# Minibinder design against an SseB N-terminal domain-containing protein

The starting design was a 67-residue helical minibinder set against an SseB protein N-terminal domain-containing protein from Nocardiaceae. All structures and binding effects described here were computed, and none was measured.

Target sequence: MSDADGRGILRGEIAAFYAGFGQAEALQAAFRQAALFVPVTDDERISTSQVGGVDWLCAFTSIEEYARYMTARGYLAEDGIEADREYRYHTLSGWRLLDYAESCKQPTGIAVDIVGSTPMAFPPEVTE

Starting binder: SKLEKKVEKLLKKVEKLMKKNPQIARIAKAEFGNFKYYVKKYKKSEKESLKLLIIFLDFILEPAKFI

In silico complex, binder last:
Amino acid sequence: MSDADGRGILRGEIAAFYAGFGQAEALQAAFRQAALFVPVTDDERISTSQVGGVDWLCAFTSIEEYARYMTARGYLAEDGIEADREYRYHTLSGWRLLDYAESCKQPTGIAVDIVGSTPMAFPPEVTE
Amino acid sequence: SKLEKKVEKLLKKVEKLMKKNPQIARIAKAEFGNFKYYVKKYKKSEKESLKLLIIFLDFILEPAKFI
């Protein structure tokens, strides 16, 4: 694994937040630079989850975090159902995710490592 | 004020969620710092930021329900 993808740096900044010494500017910078695993649909659209009127783009800092998400979705079935296309993802930077979220008509945020022990929200911009 | 009472009600909701689950309490504590940054840096309303925090905590409490 290469540090050039920025995922390790982002994981470190998230961990710093959970340890009580995180710096918000550093977290934001690390997120923007990180190349994250992002689930996509069969037609190459970014998968979203709507909660409370907000669309959440789920993104992952590791294959392990992505696998936890796919298990929770049931794509890694254990009951004999054949699983194909469950593993479809793209690698996208935090910058591209923010740009995409800003283009959406609905309030759209990014949820990093949503099924893991240290999830982190990058919430939508909302006006009053 | 009416706005202060709305913020206070939202804070009580966060506290209630935190009492449900120690993992939620740990996550909420970390997320407070991040959400406060958005209030300060982007001049977001405190009320709207707390609403977003509650939505996110609901998501992480039971992610399989929504994904």
């Amino acid at each position: 694994m290469s540090d050039a993808d920025g995922r390790g740096i982002l994981r470190g900044e998230i961990a710093a937040f959970y340890a009580g010494f995180g710096q918000a500017e550093a977290l934001q910078a690390a997120f923007r630079q990180a190349a994250l695993f992002v689930p996509v649909t069969d037609d190459e659209r970014i998968s979203t989850s709507q909660v409370g009127g907000v669309d959440w783009l789920c993104a992952f800092t590791s294959i392990e975090e992505y696998a936890r998400y796919m298990t929770a979705r049931g794509y890694l079935a254990e009951d004999g159902i054949e699983a194909d296309r469950e593993y479809r993802y793209h690698t996208l930077s935090g910058w591209r995710l923010l740009d995409y979220a800003e283009s959406c008509k609905q309030p759209t945020g990014i949820a990093v490592d949503i099924v893991g022990s240290t999830p982190m929200a990058f919430p939508p911009e909302v006006t009053e | 004020s009416k706005l202060e009472k709305k913020v206070e009600k939202l804070l009580k909701k966060v506290e209630k969620l935190m009492k449900k689950n120690p993992q939620i309490a740990r996550i909420a504590k970390a997320e407070f710092g991040n959400f406060k940054y958005y209030v300060k840096k982007y001049k977001k309303s405190e009320k709207e930021s707390l609403k977003l925090l509650i939505i996110f905590l609901d998501f992480i409490l039971e992610p399989a329900k929504f994904i």

The binder's second helix lay across target Phe17, Tyr18 and the stretch from Ser117 to Pro123. Its third helix pressed Ile55, Phe56 and Phe59 into a hydrophobic patch around target Trp56 and Ile114. Each mutant was made from, and compared with, the current lead, initially this design.

## 1. E31F, Y37P, K44R, S45A

Binder Glu31 hydrogen-bonded to the target's Ala121 backbone, Tyr37 lay against target Ala24, Glu25 and Gln28, and Lys44 and Ser45 touched the target's tail. The mutant was predicted to bind far worse and had no reliable pose. A mid-helix proline is a plausible but untested culprit.

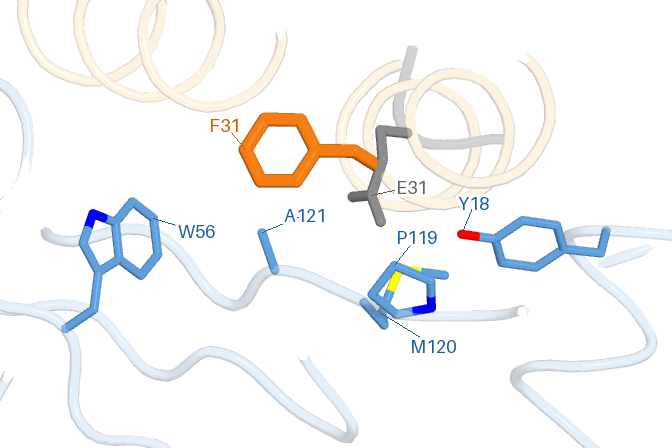
E31F overlaid on the earlier pose near target Met120 and Ala121, with the old side chain gray, the new one orange and target residues blue. Throughout, dashed lines are the polar contacts of just the one model drawn; the description keeps to bonds found in a majority of the models.

## 2. G33S

Binder Gly33 only grazed target Phe17. The modelled interaction got weaker. Ser33 and its neighbor Asn34 both met that ring, which may be a poor partner for a polar hydroxyl.

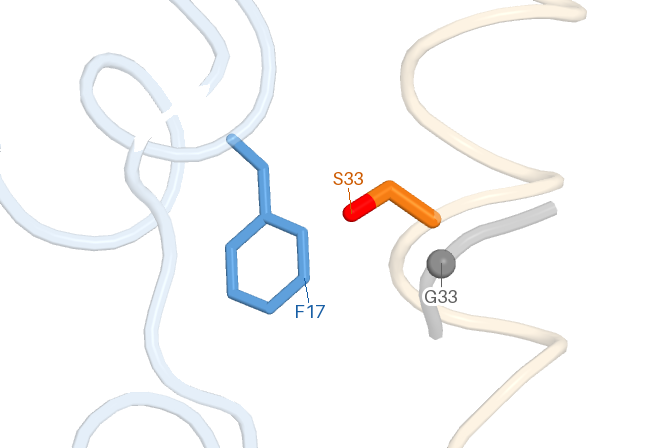
G33S beside target Phe17.

## 3. F35Q, F56H, F59I, I67A

Binder Phe35 touched target Ala121 and Pro123, Phe56 and Phe59 covered the Trp56 patch, and Ile67 reached target Tyr69, Ala72 and Arg73. The set was predicted to be strongly deleterious. No convincing complex emerged, probably because so much hydrophobic surface went at once.

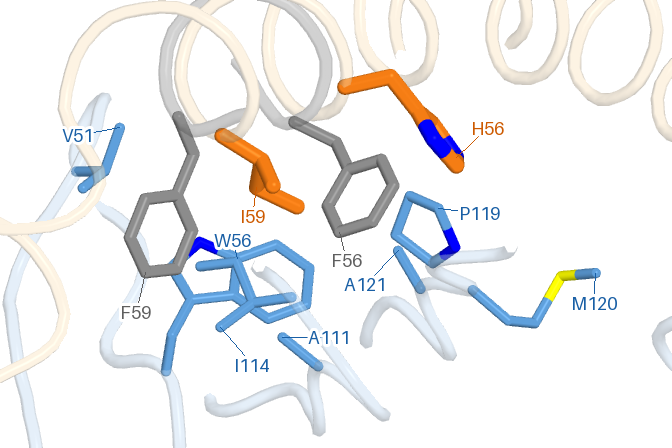
F56H and F59I with target Val51, Trp56 and Ile114.

## 4. Y38R

Binder Tyr38 hydrogen-bonded to target Gln28 and rested on Pro123. Arginine was predicted to diminish binding sharply, leaving the pose uncertain. A flexible, charged chain presumably could not replace a flat ring against proline.

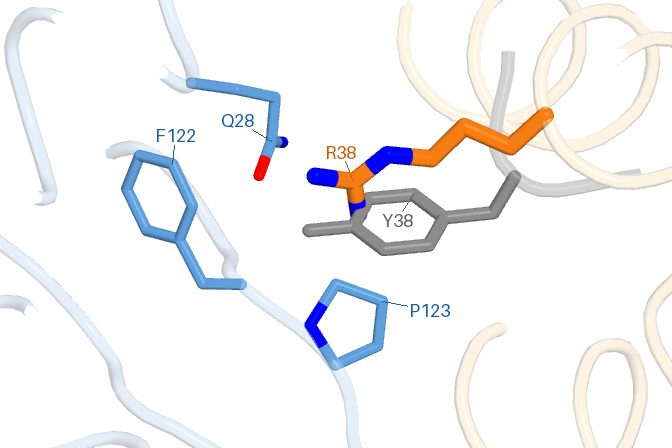
Y38R overlaid on the earlier pose near target Gln28 and Pro123.

## 5. E31N

Besides bonding to the target's Ala121 backbone, binder Glu31 touched Met120. The substitution was predicted to be neutral and was not kept. Asn31 preserved both contacts and added a bond to the target's Pro119 backbone, while binder Gln23 lost its bond to target Ser117. The negative charge appeared dispensable.

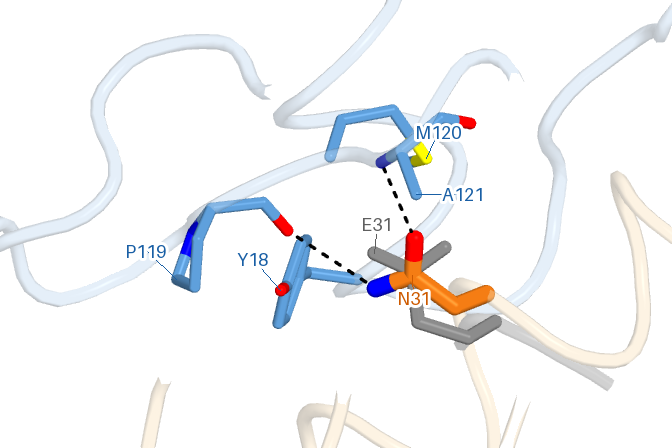
E31N with target Pro119, Met120 and Ala121.

## 6. F66W

Binder Phe66 rested on target Val51. Tryptophan was predicted to be harmful. It reached target Tyr69, Ile114 and Val115, and its backbone bonded to Ser49, but binder Phe56 lost target Ile114, Pro119 and Met120. The larger ring may have gained peripheral contacts at the center's expense.

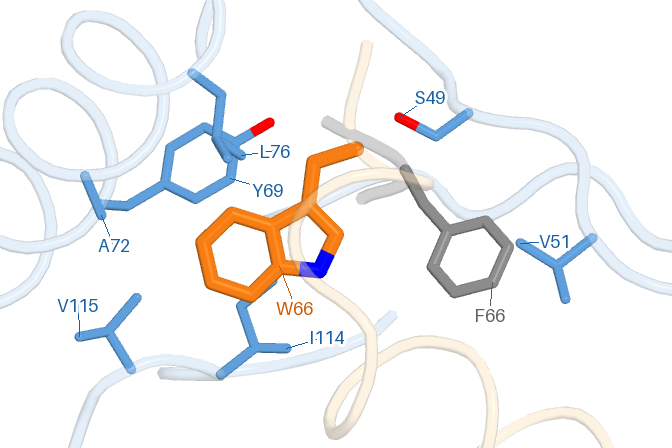
F66W among target Ser49, Val51, Tyr69 and Ile114.

## 7. Q23L, R26T, F59Y, I67N

Binder Gln23 and Arg26 bonded to the target's Ser117 backbone, Phe59 sat against target Val51 and Trp56, and Ile67 lay by target Arg73. This mutant was predicted to bind worse. Tyr59 gained a hydrogen bond to target Ser49 and Asn67 a backbone bond to Gln50, which perhaps failed to offset losing both Ser117 bonds and Ile67's packing.

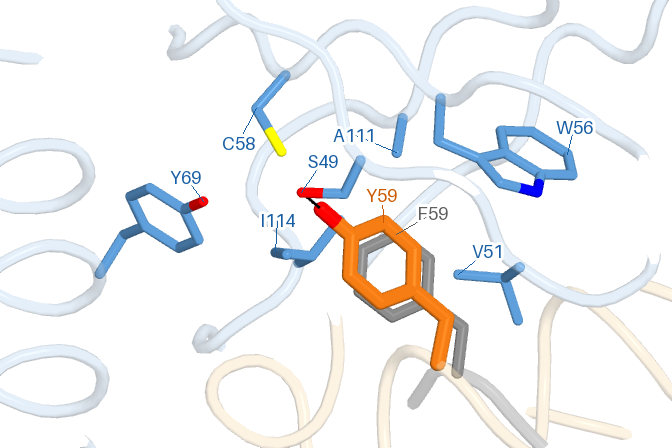
F59Y with target Ser49, Val51 and Trp56.

## 8. L52I

Binder Leu52 touched target Pro124. The swap was predicted to be harmless but brought no gain, and was dropped. Ile52 also reached target Trp56 and Val126, so extra contacts alone were not enough.

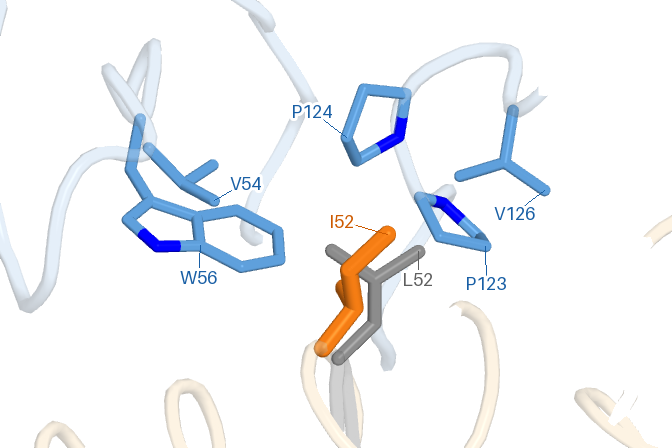
L52I with target Trp56, Pro124 and Val126.

## 9. K41Q

Binder Lys41, on the second helix, had no lasting contact with the target. Glutamine was predicted to boost binding greatly, and this mutant became the current lead.

Gln41 merely brushed target Glu25, but the whole binder shifted. Its Phe59 took over the patch that Phe56 had covered, and Phe56 moved onto target Ala121 and Pro123, which binder Phe35 left. Binder Ser45 and Lys47 engaged target Glu128. Removing the charge may have favored this arrangement, though Gln41's own contacts do not explain the gain.

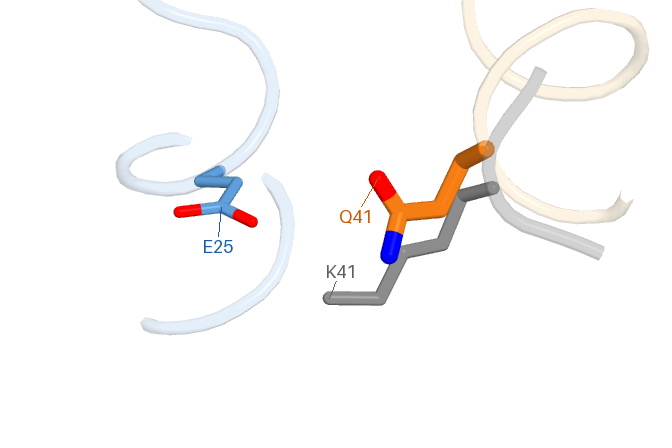
K41Q near target Glu25.

## 10. Y42F, D58E, E62D, F66K

Binder Tyr42 grazed target Arg32, Asp58 touched Gly52, Glu62 met Val51 and Ile114, and Phe66 now lay on Ala72 and Val115. The modelled interaction got much weaker, with no dependable pose. Lysine probably suited its nonpolar surroundings poorly, though it was not tested alone.

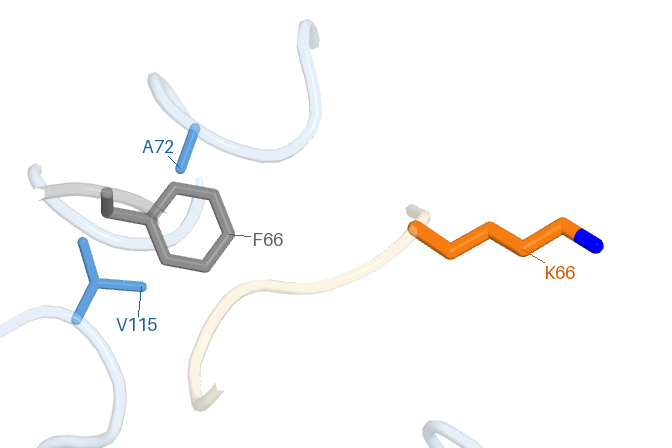
F66K overlaid on the earlier pose near target Ala72 and Val115.

## 11. F66Y

This substitution added a hydroxyl to the binder ring lying on target Ala72 and Val115. It was predicted to be very harmful. Tyr66 moved to target Val51, with a backbone bond to Ser49, and the binder lost its Glu128 contacts while its Phe35 returned to target Ala121 and Pro123. The penalty may reflect this slide toward the starting arrangement.

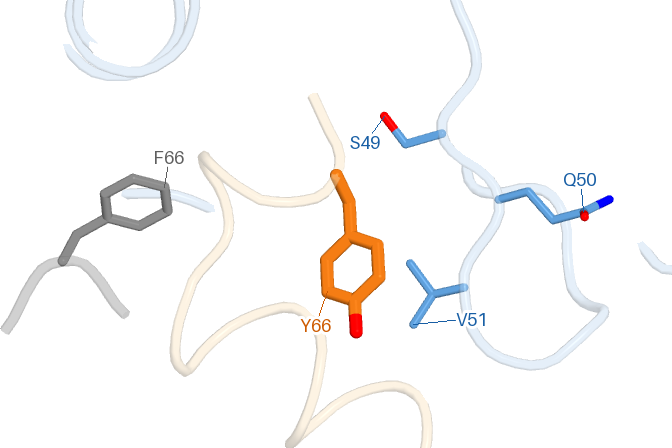
F66Y near target Ser49 and Val51, with the old binder overlaid on the new pose.

## 12. I27V, Y42L, F56M, F66V

Binder Ile27 touched target Tyr18 and Pro119, Tyr42 skimmed Arg32, Phe56 covered Ala121 and Pro123, and Phe66 met Ala72 and Val115. Together the changes were predicted to diminish binding severely. No credible pose remained, suggesting that smaller side chains left these surfaces underfilled.

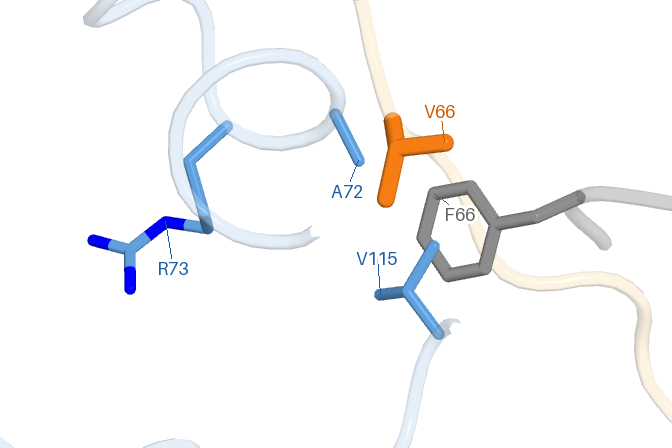
F66V overlaid on the earlier pose near target Ala72 and Val115.

## 13. Q23E, E31M, D58E, F66Y

Binder Gln23 and Glu31 bonded to the target backbone at Ser117 and Ala121, Asp58 touched target Gly52, and Phe66 lay on Ala72 and Val115. The combination was predicted to be neutral and was set aside. Both hydrogen bonds disappeared, but Met31 still touched target Met120 and Tyr66 stayed where phenylalanine had been. Tyrosine's effect apparently depended on the accompanying substitutions.

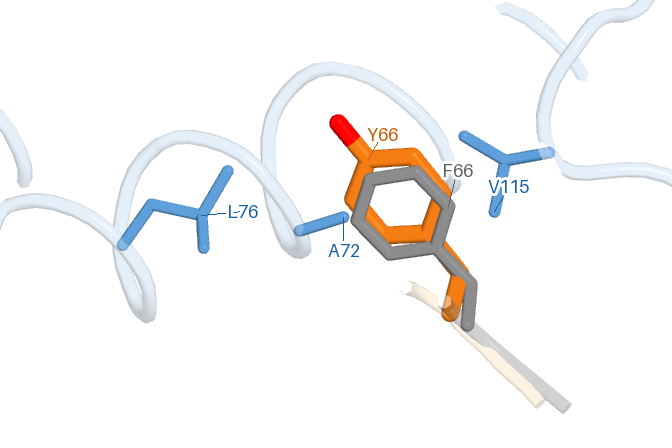
F66Y with target Ala72, Leu76 and Val115.

## 14. I27V, Q41R, D58W, F66N

Binder Ile27 contacted target Tyr18 and Pro119, Gln41 brushed Glu25, Asp58 touched Gly52, and Phe66 covered Ala72 and Val115. The mutant was predicted to bind much worse and could not be placed reliably. Restoring a positive charge at binder position 41 or removing the ring at 66 could each have contributed.

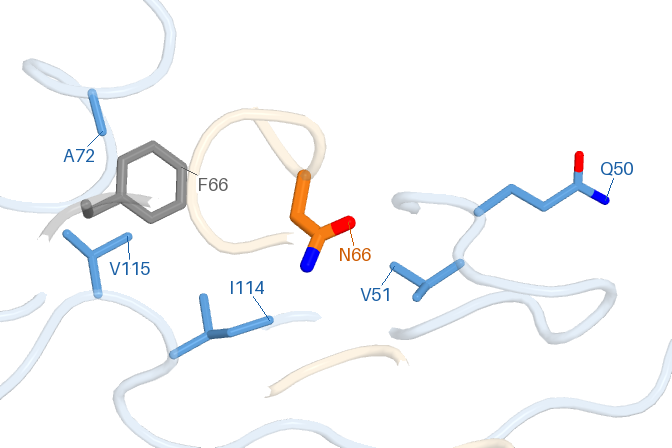
F66N overlaid on the earlier pose near target Ala72, Ile114 and Val115.

## 15. E31R, Y38N, K44Y, F59Y

Binder Glu31 bonded to target Ala121, Tyr38 met Gln28 and Pro123, Lys44 formed a salt bridge with Glu125, and Phe59 filled the Trp56 patch. These substitutions were predicted to be highly deleterious, and the pose became uncertain. Burying a hydroxyl at binder position 59 and losing the ring at 38 are both reasonable suspects.

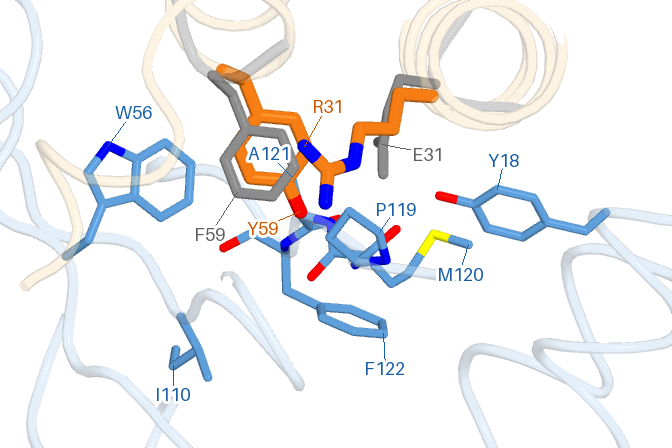
F59Y and E31R overlaid on the earlier pose near target Trp56, Met120 and Ala121.

## 16. N34Y, Y37Q, P63A, F66Y

Binder Asn34 touched target Phe17 and Met120 and bonded to the Ala121 backbone. Binder Tyr37 lay along target Ala24, Glu25 and Gln28, Pro63 on Pro119, and Phe66 on Ala72 and Val115. The modelled interaction got stronger, making this the current lead.

Tyr34 spread across target Phe17, Ala24, Leu27 and Gln28, and both it and binder Gln41 hydrogen-bonded to Gln28, which binder Tyr38 released. Gln37 bonded to the target backbone at Gly22 and Ala24. Ala63 kept target Pro119, and Tyr66 added Ile114. Better filling around Phe17 and a more regular helix without proline may both have helped, but the credit cannot be divided.

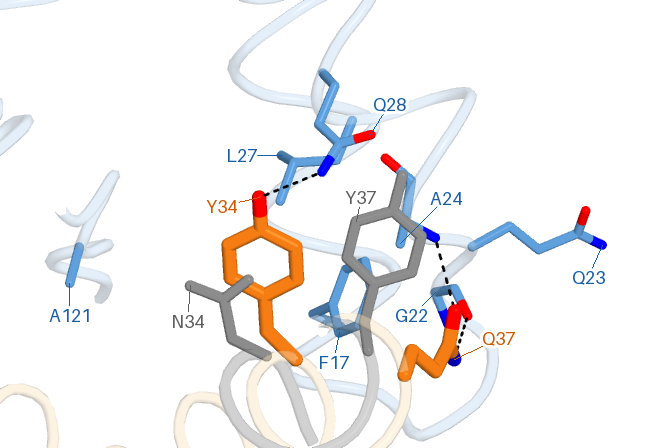
N34Y and Y37Q with target Phe17, Gly22, Ala24, Leu27 and Gln28.

## 17. A63L

Binder Ala63 touched target Pro119. Leucine was predicted to be neutral and was not retained. It added target Ile114, but binder Phe59 and Tyr66 both lost that residue and Phe59 also lost Pro119, so the bulk seemed only to redistribute packing.

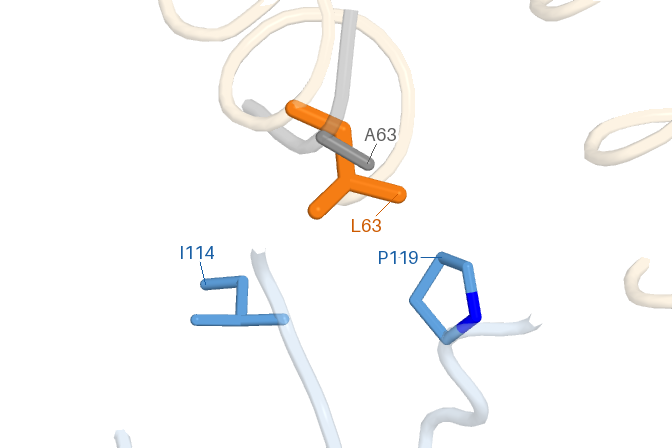
A63L with target Ile114 and Pro119.

## 18. R26L, A30L, Y34I, D58V

Binder Arg26 bonded to target Ser117, Ala30 sat on Phe17 and Tyr18, Tyr34 spanned Phe17 and the Ala24–Gln28 surface, and Asp58 touched Val51. The mutant was predicted to bind worse. Leu30 and Ile34 reached target Met120, and Val58 added Thr48 and Gly53. However, Arg26's bond went, as did those from binder positions 34 and 41 to target Gln28, and nonpolar contacts probably could not compensate.

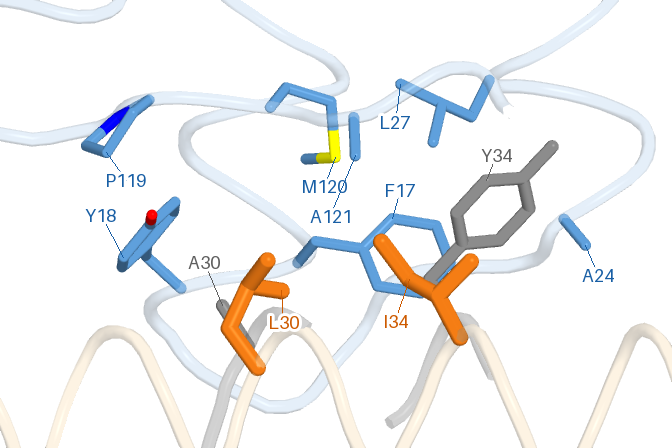
Y34I and A30L with target Phe17, Tyr18 and Met120.

## What the predictions favor

The best design was mutant 16, carrying N34Y, Y37Q, K41Q, P63A and F66Y. It had a confidently modelled interface and was predicted to bind far better than the start.

Final binder: SKLEKKVEKLLKKVEKLMKKNPQIARIAKAEFGYFKQYVKQYKKSEKESLKLLIIFLDFILEAAKYI

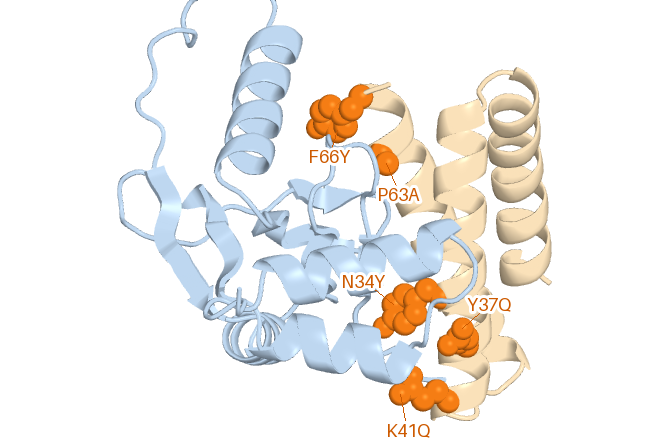
The final complex, with the target pale blue, the binder pale orange and side chains that differ from the start as orange spheres.

The predictions favored a hydrophobic center, with binder Phe59 on the target patch around Trp56, Ile114 and Pro119, flanked by Ile55 and Phe56. Binder Ile27 and Ala30 covered target Tyr18, and Tyr38 lay on target Pro123. Around that center they favored neutral hydrogen-bonding side chains: Gln41, the largest single gain, and Tyr34 with Gln37, which were tested only in a group. Binder Arg26 held the target's Ser117 backbone in both leads. Binder positions 31, 52 and 63 tolerated some variation, while 66 suited phenylalanine or, in the right company, tyrosine.

The predictions argued against serine at binder position 33, arginine at 38, lysine at 41 and, in the starting pose, tryptophan at 66. Less directly, they disfavored mid-helix proline, shrinking several hydrophobic anchors together, and trading the hydrogen bonds to target Gln28 and Ser117 for nonpolar bulk.